# A nanobody interface on the sheet of ribosomal protein bS6

An exposed β-sheet poses a mixed chemical problem. A binder has to cover hydrophobic side chains, accommodate the charged residues among them, and find partners for any backbone groups it buries. The site examined here, on small ribosomal subunit protein bS6 from Synergistota, was of this kind: strands bearing leucine, isoleucine, methionine and aromatic residues alongside arginines, followed by a charged tail.

Target sequence: MRPYEMLVLMSAELEDHKEEIEKIEEVLTGLEGEIVKTDAWGRKRLAYPIDKKTEGFYALFTFKLSPDQLGELNRVLGLRPNVYRQMVIRLDEK

Starting nanobody (VHH): QVQLVESGGGLVQAGGSLRLSCAASGSISSNYAAGWYRQAPGKQRELVAAIDSDDFTAYADSVKGRFTLSRDNAKNTVYLQMNSLKPEDTAVYYCNVGDDDAYWGQGTQVTVSS

Folding the sequences together gives this model.
């Protein structure tokens, strides 16, 4: 298990961003990941429209996961209609 | 093997500006993601700004509007322009760069006096 942070850009149109955050946390735990913390970063205006929207919402996830599960994580999150982009940052030492 | 060298830290008065650089040496893919983290005494290391392989940037709420992250892929260097600095920005700033492996620099001290 290695430490990661993941920054997720999601639709700003969600009625409750906490629900989408919880679903993403379920993806992580379903891949046998360990959630350290989750931080809502808030709304950000997009450089160009996505689905005719001009804003998105960022959330930062700090977690541990097996490196061989990163591909599946990215694939599963890519199927979620409310997730626009994810950026995974590797935290462990070289 | 990759080494990261941060530079540009220092002592500055509140309201001032600094530009941090993080230069990568060695073999690293041109599609890397990068982040700037900071750690103040007695606090946890926190993500300040990140840029992905498509040049999408994101900023922590505490620095939004004041810090700008950019990348020069020809030089394998990322920059953090820090404007309107506040004493609470005082910290050691670390560059993190990842492709297949994660790399950290040794850090550069930023001290903002009132």
């Amino acid at each position: 298990m290695r430490p990661y942070e993941m920054l997720v850009l999601m639709s700003a149109e969600l009625e409750d961003h906490k629900e989408e955050i919880e679903k993403i946390e379920e993806v992580l735990t379903g891949l046998e990941g360990e959630i350290v913390k989750t931080d809502a970063w808030g709304r950000k205006r997009l450089a160009y429209p996505i689905d005719k929207k001009t804003e998105g919402f960022y959330a930062l996830f700090t977690f541990k996961l097996s490196p061989d599960q990163l591909g599946e994580l990215n694939r599963v999150l890519g199927l979620r209609p409310n997730v626009y982009r994810q950026m995974v940052i590797r935290l462990d030492e070289k | 093997q990759v080494q990261l060298v941060e530079s540009g830290g220092g002592l500055v008065q509140a309201g001032g500006s600094l530009r941090l650089s993080c230069a990568a040496s060695g073999s690293i893919s041109s599609n890397y993601a990068a982040g700037w983290y900071r750690q103040a005494p007695g606090k946890q290391r926190e993500l300040v700004a990140a840029i992905d392989s498509d040049d999408f940037t994101a900023y922590a709420d505490s620095v939004k509007g004041r810090f700008t992250l950019s990348r020069d892929n020809a030089k394998n260097t990322v920059y953090l322009q820090m404007n309107s600095l506040k004493p609470e920005d005082t910290a050691v700033y670390y560059c993190n760069v990842g492709d297949d492996d994660a790399y950290w620099g040794q850090g550069t001290q930023v001290t903002v006096s009132s």

Every structure described here was predicted, and every binding outcome was inferred from those predictions rather than measured. Residues are numbered sequentially along each chain, not by an antibody scheme. Each candidate carried one mutation in the nanobody and was compared with the template, the best design up to that point.

## The starting interface

The nanobody's framework covered much of the sheet. Its Leu47 lay against target Trp41, Leu60 and Ile89, while its Tyr37 rested on target Ile89 and Leu91 and hydrogen-bonded to Glu5. In the CDR2 loop, Asp52 and Asp54 formed salt bridges with target Arg85, and Phe56 met target Leu9 and Arg85. CDR3 ran alongside the end of the target's last strand, where binder Asn96 and Asp100 hydrogen-bonded to target Arg90.

## CDR3 at the end of the sheet and CDR2 on its face

Mutating Ala102 to Leu, in CDR3, was predicted to impair binding severely. The alanine had rested against target Arg90, whereas the leucine candidate could not be placed on the target with confidence. A lack of room for the larger side chain was a plausible cause, although there were no reliable new contacts to confirm it.

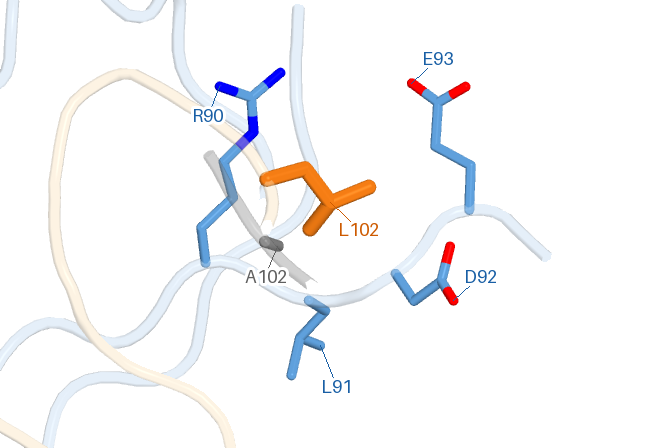
Ala102 to Leu, with the old side chain in gray, the new one in orange, and target Arg90, Leu91, Asp92 and Glu93 in blue. These views use one predicted model apiece and draw its polar contacts as dashes; the description keeps to bonds found in a majority of the models.

With Ala58 to Trp, in CDR2, the candidate scored far below the template. The alanine's methyl group had sat against target Leu7 and Tyr58, and no dependable binding geometry emerged with tryptophan. Such neighbours suit a nonpolar side chain, so the difficulty probably lay in the size of the indole ring.

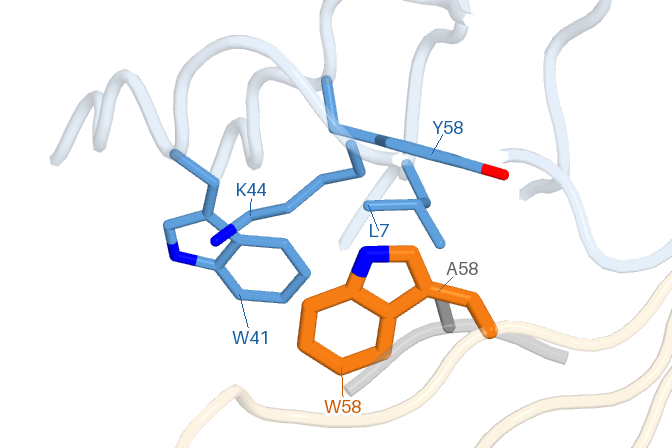
Ala58 to Trp, with target Leu7, Trp41, Lys44 and Tyr58.

Computed binding went down when Ala102 was changed to Thr. Threonine lay against target Arg90 just as alanine had, so the contacts alone did not explain the loss. Taken with the leucine result, it suggested that added bulk was unwelcome here, even from a modest, polar side chain.

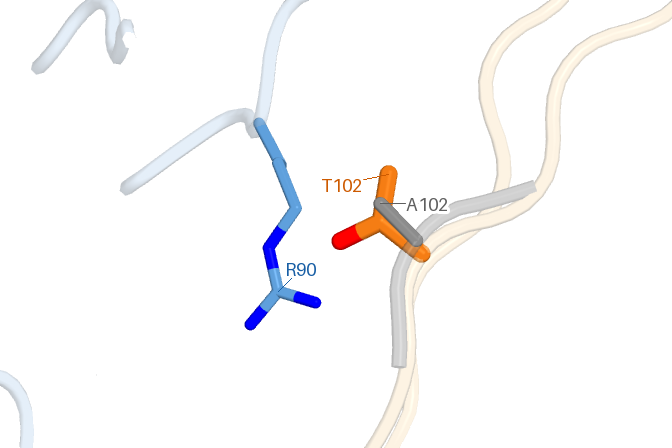
Ala102 to Thr beside target Arg90, with the old binder laid onto the new pose.

The mutation of Gly98 to Thr, in CDR3, was predicted to improve binding. Glycine had made no consistent contact, but threonine leaned on target Arg90 and hydrogen-bonded to its backbone. New packing also appeared between binder Tyr37 and target Glu5, binder Leu47 and target Leu7, and binder Asn96 and target Ile89. A short hydroxyl-bearing residue may have anchored the loop to the strand and helped the surrounding surface settle. This candidate became the template.

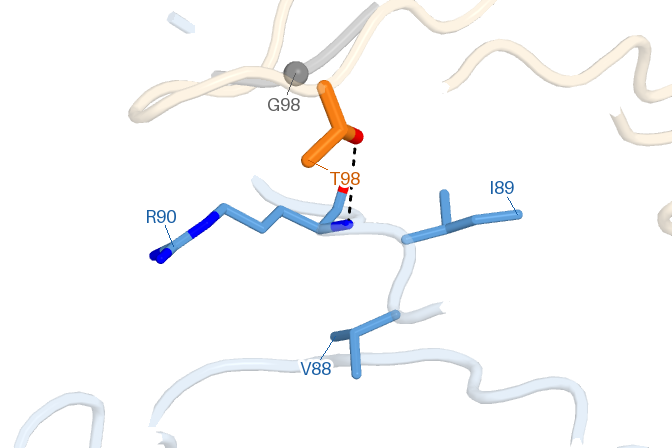
Gly98 to Thr, with target Val88, Ile89 and Arg90.

Changing Ile51 to Val, in CDR2, left computed binding about the same. Both residues only grazed target Met87. Elsewhere, binder Phe56 gained packing against target Leu9, Leu46 and Tyr58, while binder Tyr37 and Leu47 lost their recently acquired packing. These shifts brought no net advantage, and Ile51 was retained.

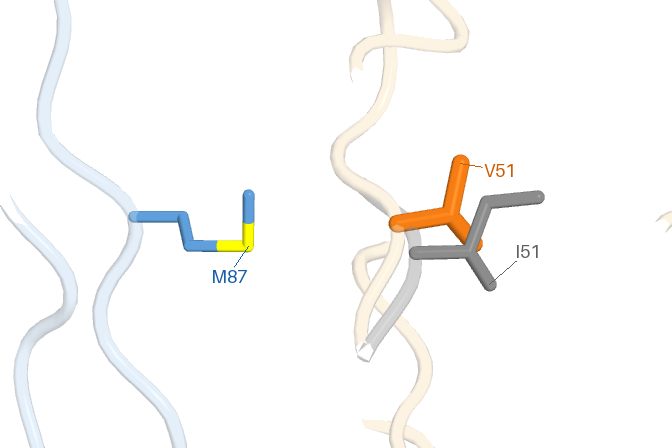
Ile51 to Val, with target Met87.

A candidate carrying Ala102 to Gly scored above the template. The alanine's packing on target Arg90 gave way to glancing contact with Arg90, Asp92 and Glu93, and binder Lys64 came to rest against target Lys44. Since the position itself now touched the target more lightly, the benefit probably came from relief of crowding or from glycine's greater backbone freedom. Either reading agreed with the leucine and threonine results. Gly102 was carried forward with Thr98.

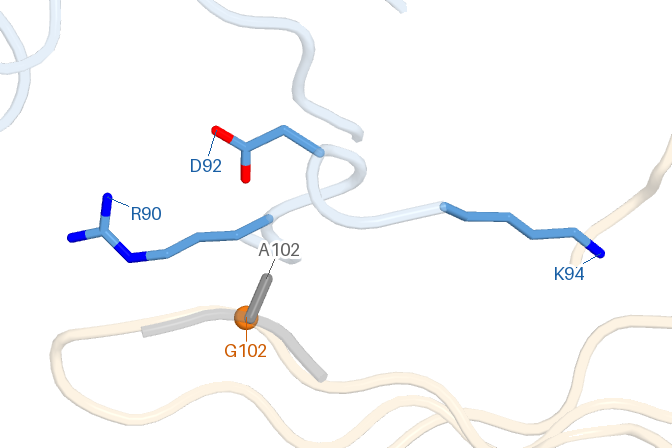
Ala102 to Gly, with target Arg90, Asp92 and Lys94.

## Around target Arg85 and the margins of the site

The predicted effect of Asp52 to Tyr, in CDR2, was negative. Aspartate had formed a salt bridge with target Arg85 and touched Met87. Tyrosine spread across target Leu7, Arg85, Gln86 and Met87 and hydrogen-bonded to the Leu7 backbone, but it had no charge to offer the arginine.

Binder Asp101 gained a salt bridge with target Arg90. However, binder Thr57 and Asp100 lost their backbone hydrogen bonds to target Tyr58 and Arg90, respectively, and binder Lys64 parted from target Lys44. The ring's broader contact apparently did not repay the disturbance, and the template stood.

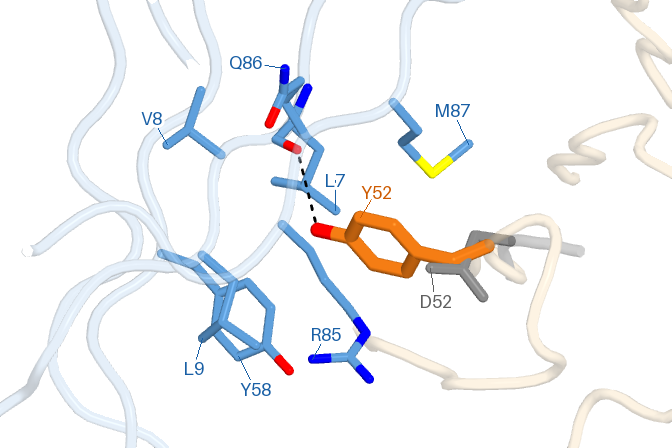
Asp52 to Tyr, with target residues including Leu7, Arg85, Gln86 and Met87.

In CDR1, Asn31 to Asp made no appreciable difference to predicted binding. Neither residue engaged the target steadily, so the added negative charge presumably lay too far from the site to matter. The mutation was not kept.

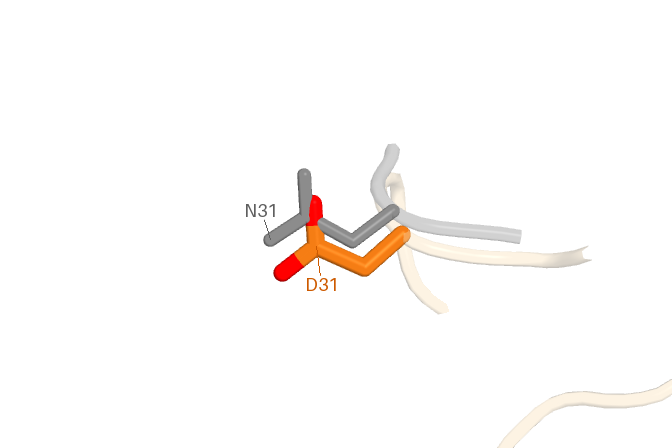
Asn31 to Asp, with no target residue near enough to be drawn.

The candidate with Tyr59 to Val, in CDR2, scored level with the template and was not adopted. Both residues merely brushed target Trp41 and Lys44, suggesting that the aromatic ring contributed little. Binder Lys64 lost its packing on target Lys44, and binder Asp52 lost its salt bridge with target Arg85, without an evident penalty.

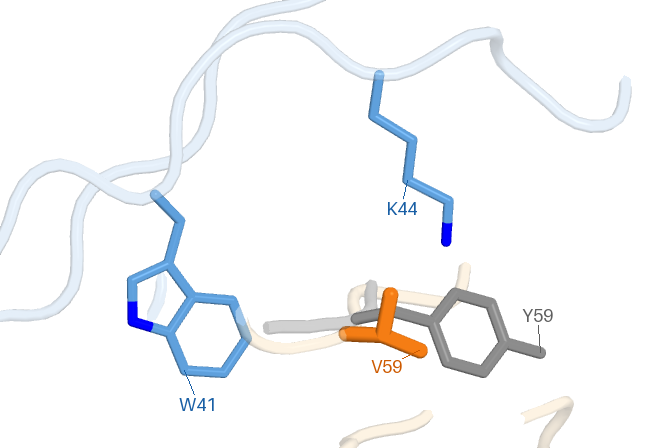
Tyr59 to Val, with target Trp41 and Lys44.

## Along the target's last strand and tail

Computed binding held steady on changing Thr98 to Ser. In the template, threonine lay against target Ile89 and Arg90 and hydrogen-bonded to the Arg90 backbone. Serine gave up the Ile89 contact but kept both interactions with Arg90. The shared hydroxyl therefore seemed more important than threonine's methyl group. Thr98 stayed in the template.

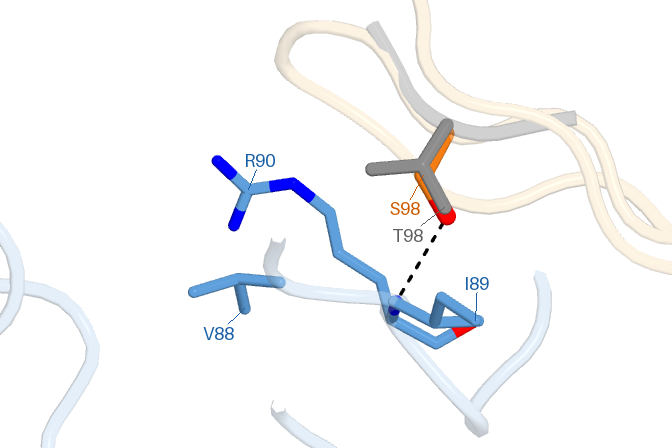
Thr98 to Ser, with target Val88, Ile89 and Arg90.

With Gly102 to Asn, the nanobody was predicted to bind much worse. Where glycine had hardly met the target, asparagine pressed against target Arg90, hydrogen-bonded to it, and bonded to the backbones of Arg90 and Asp92. At the same time, binder Thr98 lost its packing on target Ile89 and Arg90. The new side chain may have made its bonds at the expense of the rest of the loop's fit, consistent with a preference for minimal bulk at position 102.

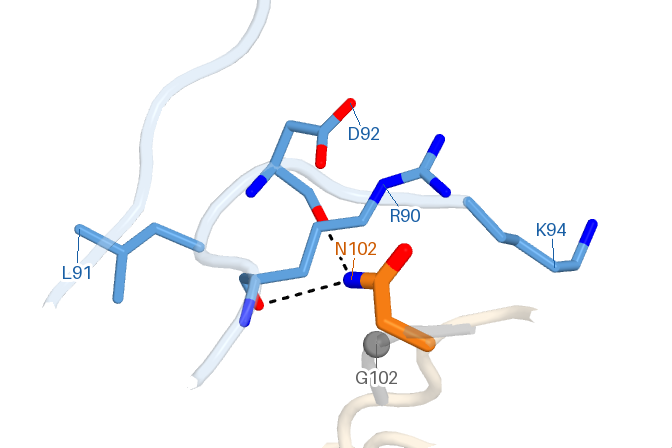
Gly102 to Asn, with target Arg90, Leu91, Asp92 and Lys94.

Mutating Asp52 to Thr sent computed binding sharply down. Threonine preserved the contact with target Met87 but could not form the salt bridge with Arg85. Both neutral replacements had now fared worse than aspartate, which suggested a preference for negative charge near that arginine, with tyrosine's extra packing perhaps softening the loss. This explanation was incomplete, because the same bridge had disappeared without cost in the Val59 candidate.

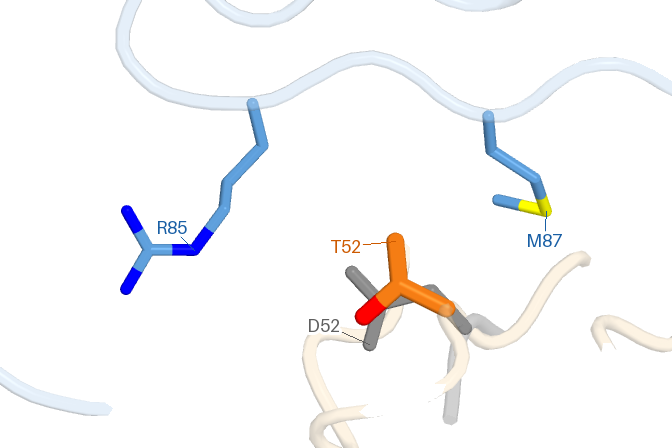
Asp52 to Thr, with target Arg85 and Met87.

Thr98 to Trp had a strongly negative predicted effect. Tryptophan still touched target Ile89, but it hydrogen-bonded to the backbone of Val88 and lost both of threonine's interactions with Arg90. Binder Asn96 also came away from target Ile89, as did binder Lys64 from target Lys44. The large ring probably disturbed the way CDR3 lay along the strand.

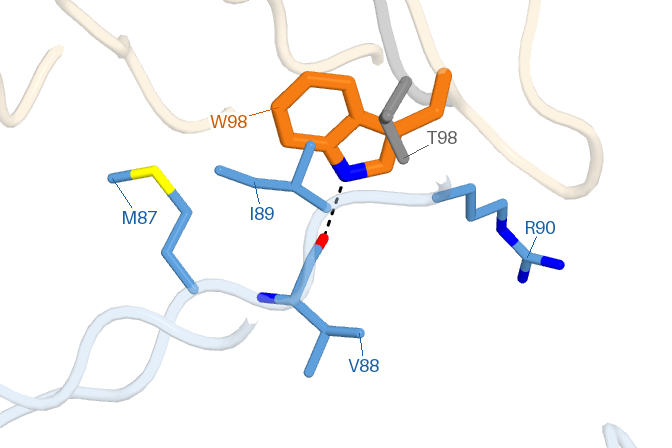
Thr98 to Trp, with target Met87, Val88, Ile89 and Arg90.

A candidate with Tyr103 to Lys, in CDR3, scored far below the template. The tyrosine had touched target Lys94 in the starting design but had no stable target contact in this template, and the lysine candidate yielded no trustworthy arrangement of the complex. Direct contacts thus offered no explanation. The ring may have supported the loop's shape, or a positive charge may have been unsuitable near the target's basic residues.

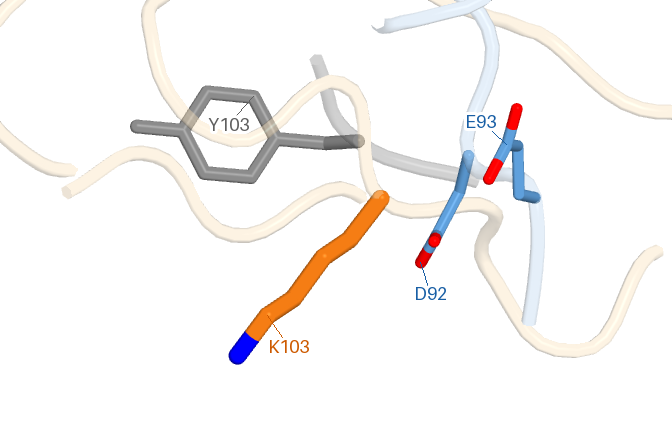
Tyr103 to Lys, with target Asp92 and Glu93.

Changing Thr98 to Gln was predicted to impair binding greatly. Glutamine retained only the packing on target Ile89. Nearby, binder Asn96 lost both its contact with that isoleucine and its hydrogen bond to the target Arg90 backbone, while binder Asp52 separated from target Met87. Polarity alone was apparently insufficient at position 98: threonine and serine hold a hydroxyl close to the main chain, whereas glutamine's amide may have reached too far.

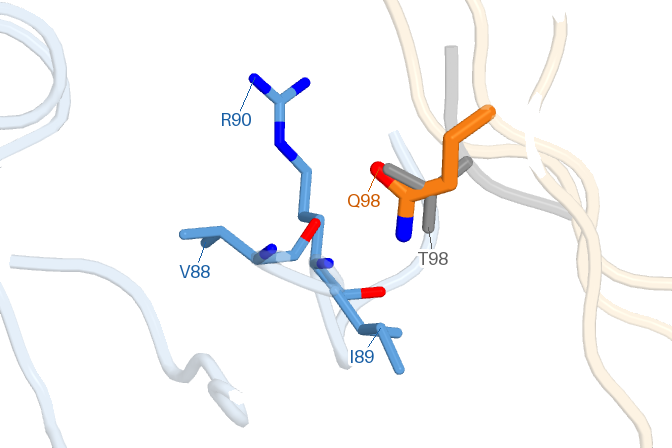
Thr98 to Gln, with target Val88, Ile89 and Arg90.

The predicted effect of Asp101 to Asn, in CDR3, was neutral. Aspartate had only skimmed target Arg90, and asparagine lay against target Lys94 instead. The charge at this position seemed dispensable, but removing it offered no gain, and Asp101 remained.

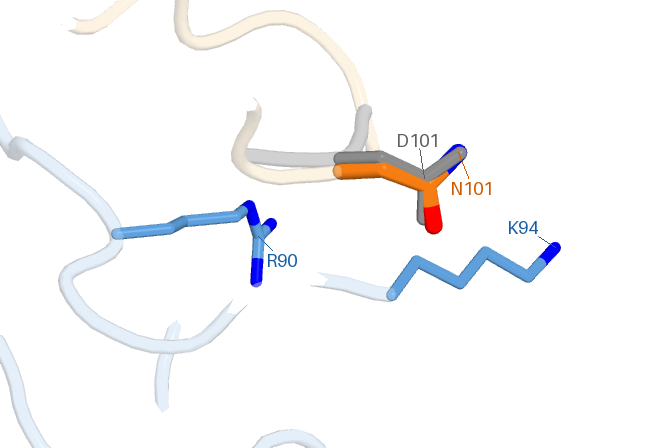
Asp101 to Asn, with target Arg90 and Lys94.

## CDR2 over the hydrophobic patch

Computed binding went up with Ala58 to Gly. In the template, alanine rested on target Tyr58, while glycine made only faint contact with target Leu7, Trp41 and Tyr58. Binder Phe56 left target Ile50 and gained packing on Leu7 and Gln86, and binder Ala33 reached target Met87. Removing the methyl group may have let CDR2 settle more closely onto the sheet, a reading that also fitted the earlier result with tryptophan. Gly58 joined Thr98 and Gly102 in the template.

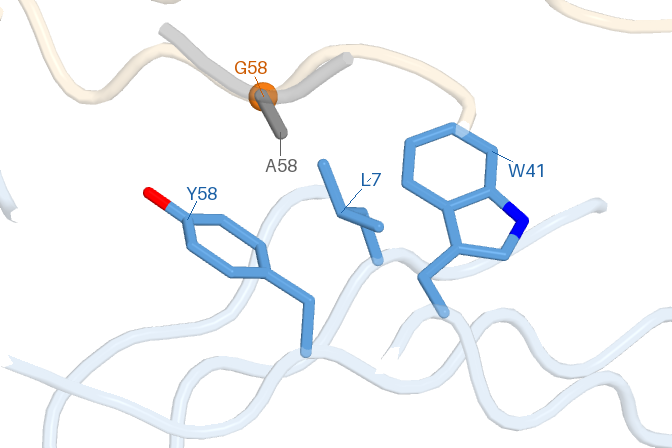
Ala58 to Gly, with target Leu7, Trp41 and Tyr58.

The nanobody with Phe56 to Gly was predicted to bind far worse. The phenyl ring had spanned target Leu7, Leu9, Tyr58, Arg85, Gln86 and Met87, whereas glycine scarcely reached Arg85 and Met87. Binder Ala33 and Ala50 also lost contact with target Met87, and binder Leu47 with target Ile89. A new salt bridge between binder Asp101 and target Arg90 did not compensate. The ring appeared to be needed both to cover this largely nonpolar patch and to keep nearby residues seated.

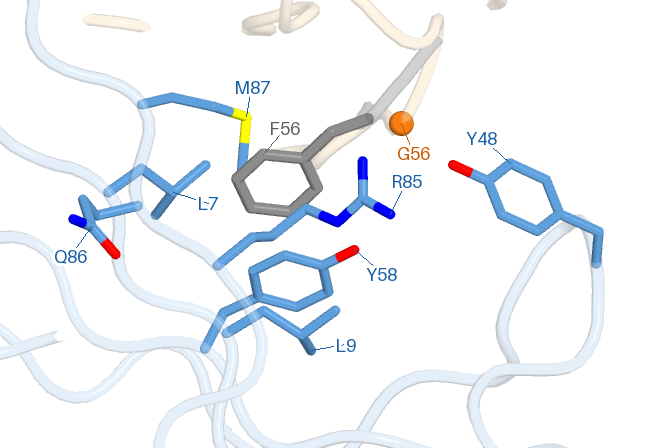
Phe56 to Gly, with target residues including Leu7, Leu9, Tyr58, Arg85 and Met87.

Phe56 to Trp left predicted binding essentially unchanged. Tryptophan kept all of phenylalanine's partners, added target Val8 and hydrogen-bonded to target Tyr58, while binder Ala33 lost its contact with target Met87. The patch evidently had room for a larger aromatic ring, but phenylalanine seemed to cover it adequately and was retained.

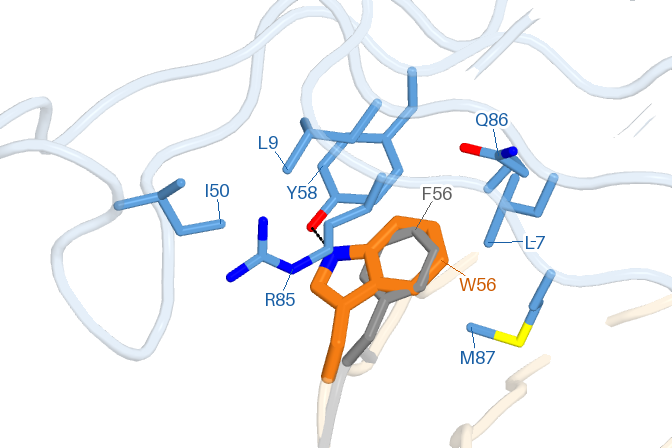
Phe56 to Trp, with target residues including Leu7, Leu9, Tyr58, Gln86 and Met87.

## The interface as a whole

The best design combined Gly98 to Thr, Ala102 to Gly and Ala58 to Gly. It was predicted to bind far better than the starting nanobody, and its interface was modelled with confidence.

Final sequence: QVQLVESGGGLVQAGGSLRLSCAASGSISSNYAAGWYRQAPGKQRELVAAIDSDDFTGYADSVKGRFTLSRDNAKNTVYLQMNSLKPEDTAVYYCNVTDDDGYWGQGTQVTVSS

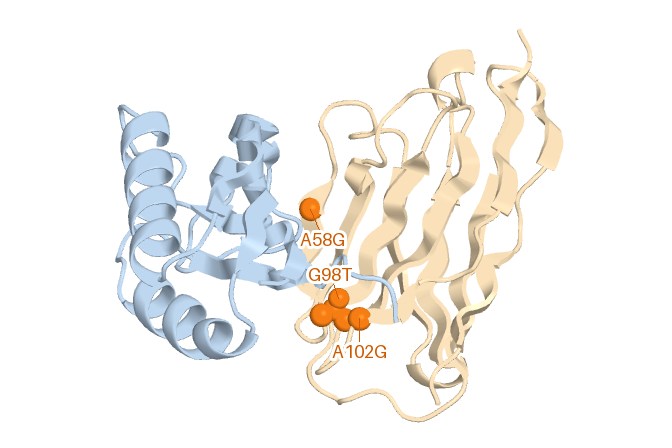
The final complex, with the target in pale blue, the binder in pale orange and the side chains that differ from the start as orange spheres.

The predictions favored a binder that covered the sheet with nonpolar side chains and hydrogen-bonded to the target backbone around Arg90. Binder Phe56 covered the patch around target Leu7, Leu9 and Met87, and tryptophan served about as well. Binder Tyr37, Leu47 and Trp104 extended the coverage across target Trp41, Ile89 and Leu91, although their importance was not tested by mutation. At binder position 98, a short hydroxyl-bearing residue, threonine or serine, was favored for bonding to the target Arg90 backbone alongside binder Asn96.

Glycine was preferred at binder positions 58 and 102, where space appeared limited. Aspartate was the best residue tried at position 52, even though in the final model it touched target Met87 without bridging to Arg85. The substitutions tried at binder positions 31, 51, 59 and 101 mattered little.

The predictions disfavored added bulk at binder positions 58 and 102, long or large side chains at 98, removal of the ring at 56, the neutral replacements tried at 52, and lysine in place of Tyr103. On this surface, extra contacts at a mutated residue were a poor guide to predicted binding when they came at the cost of contacts elsewhere.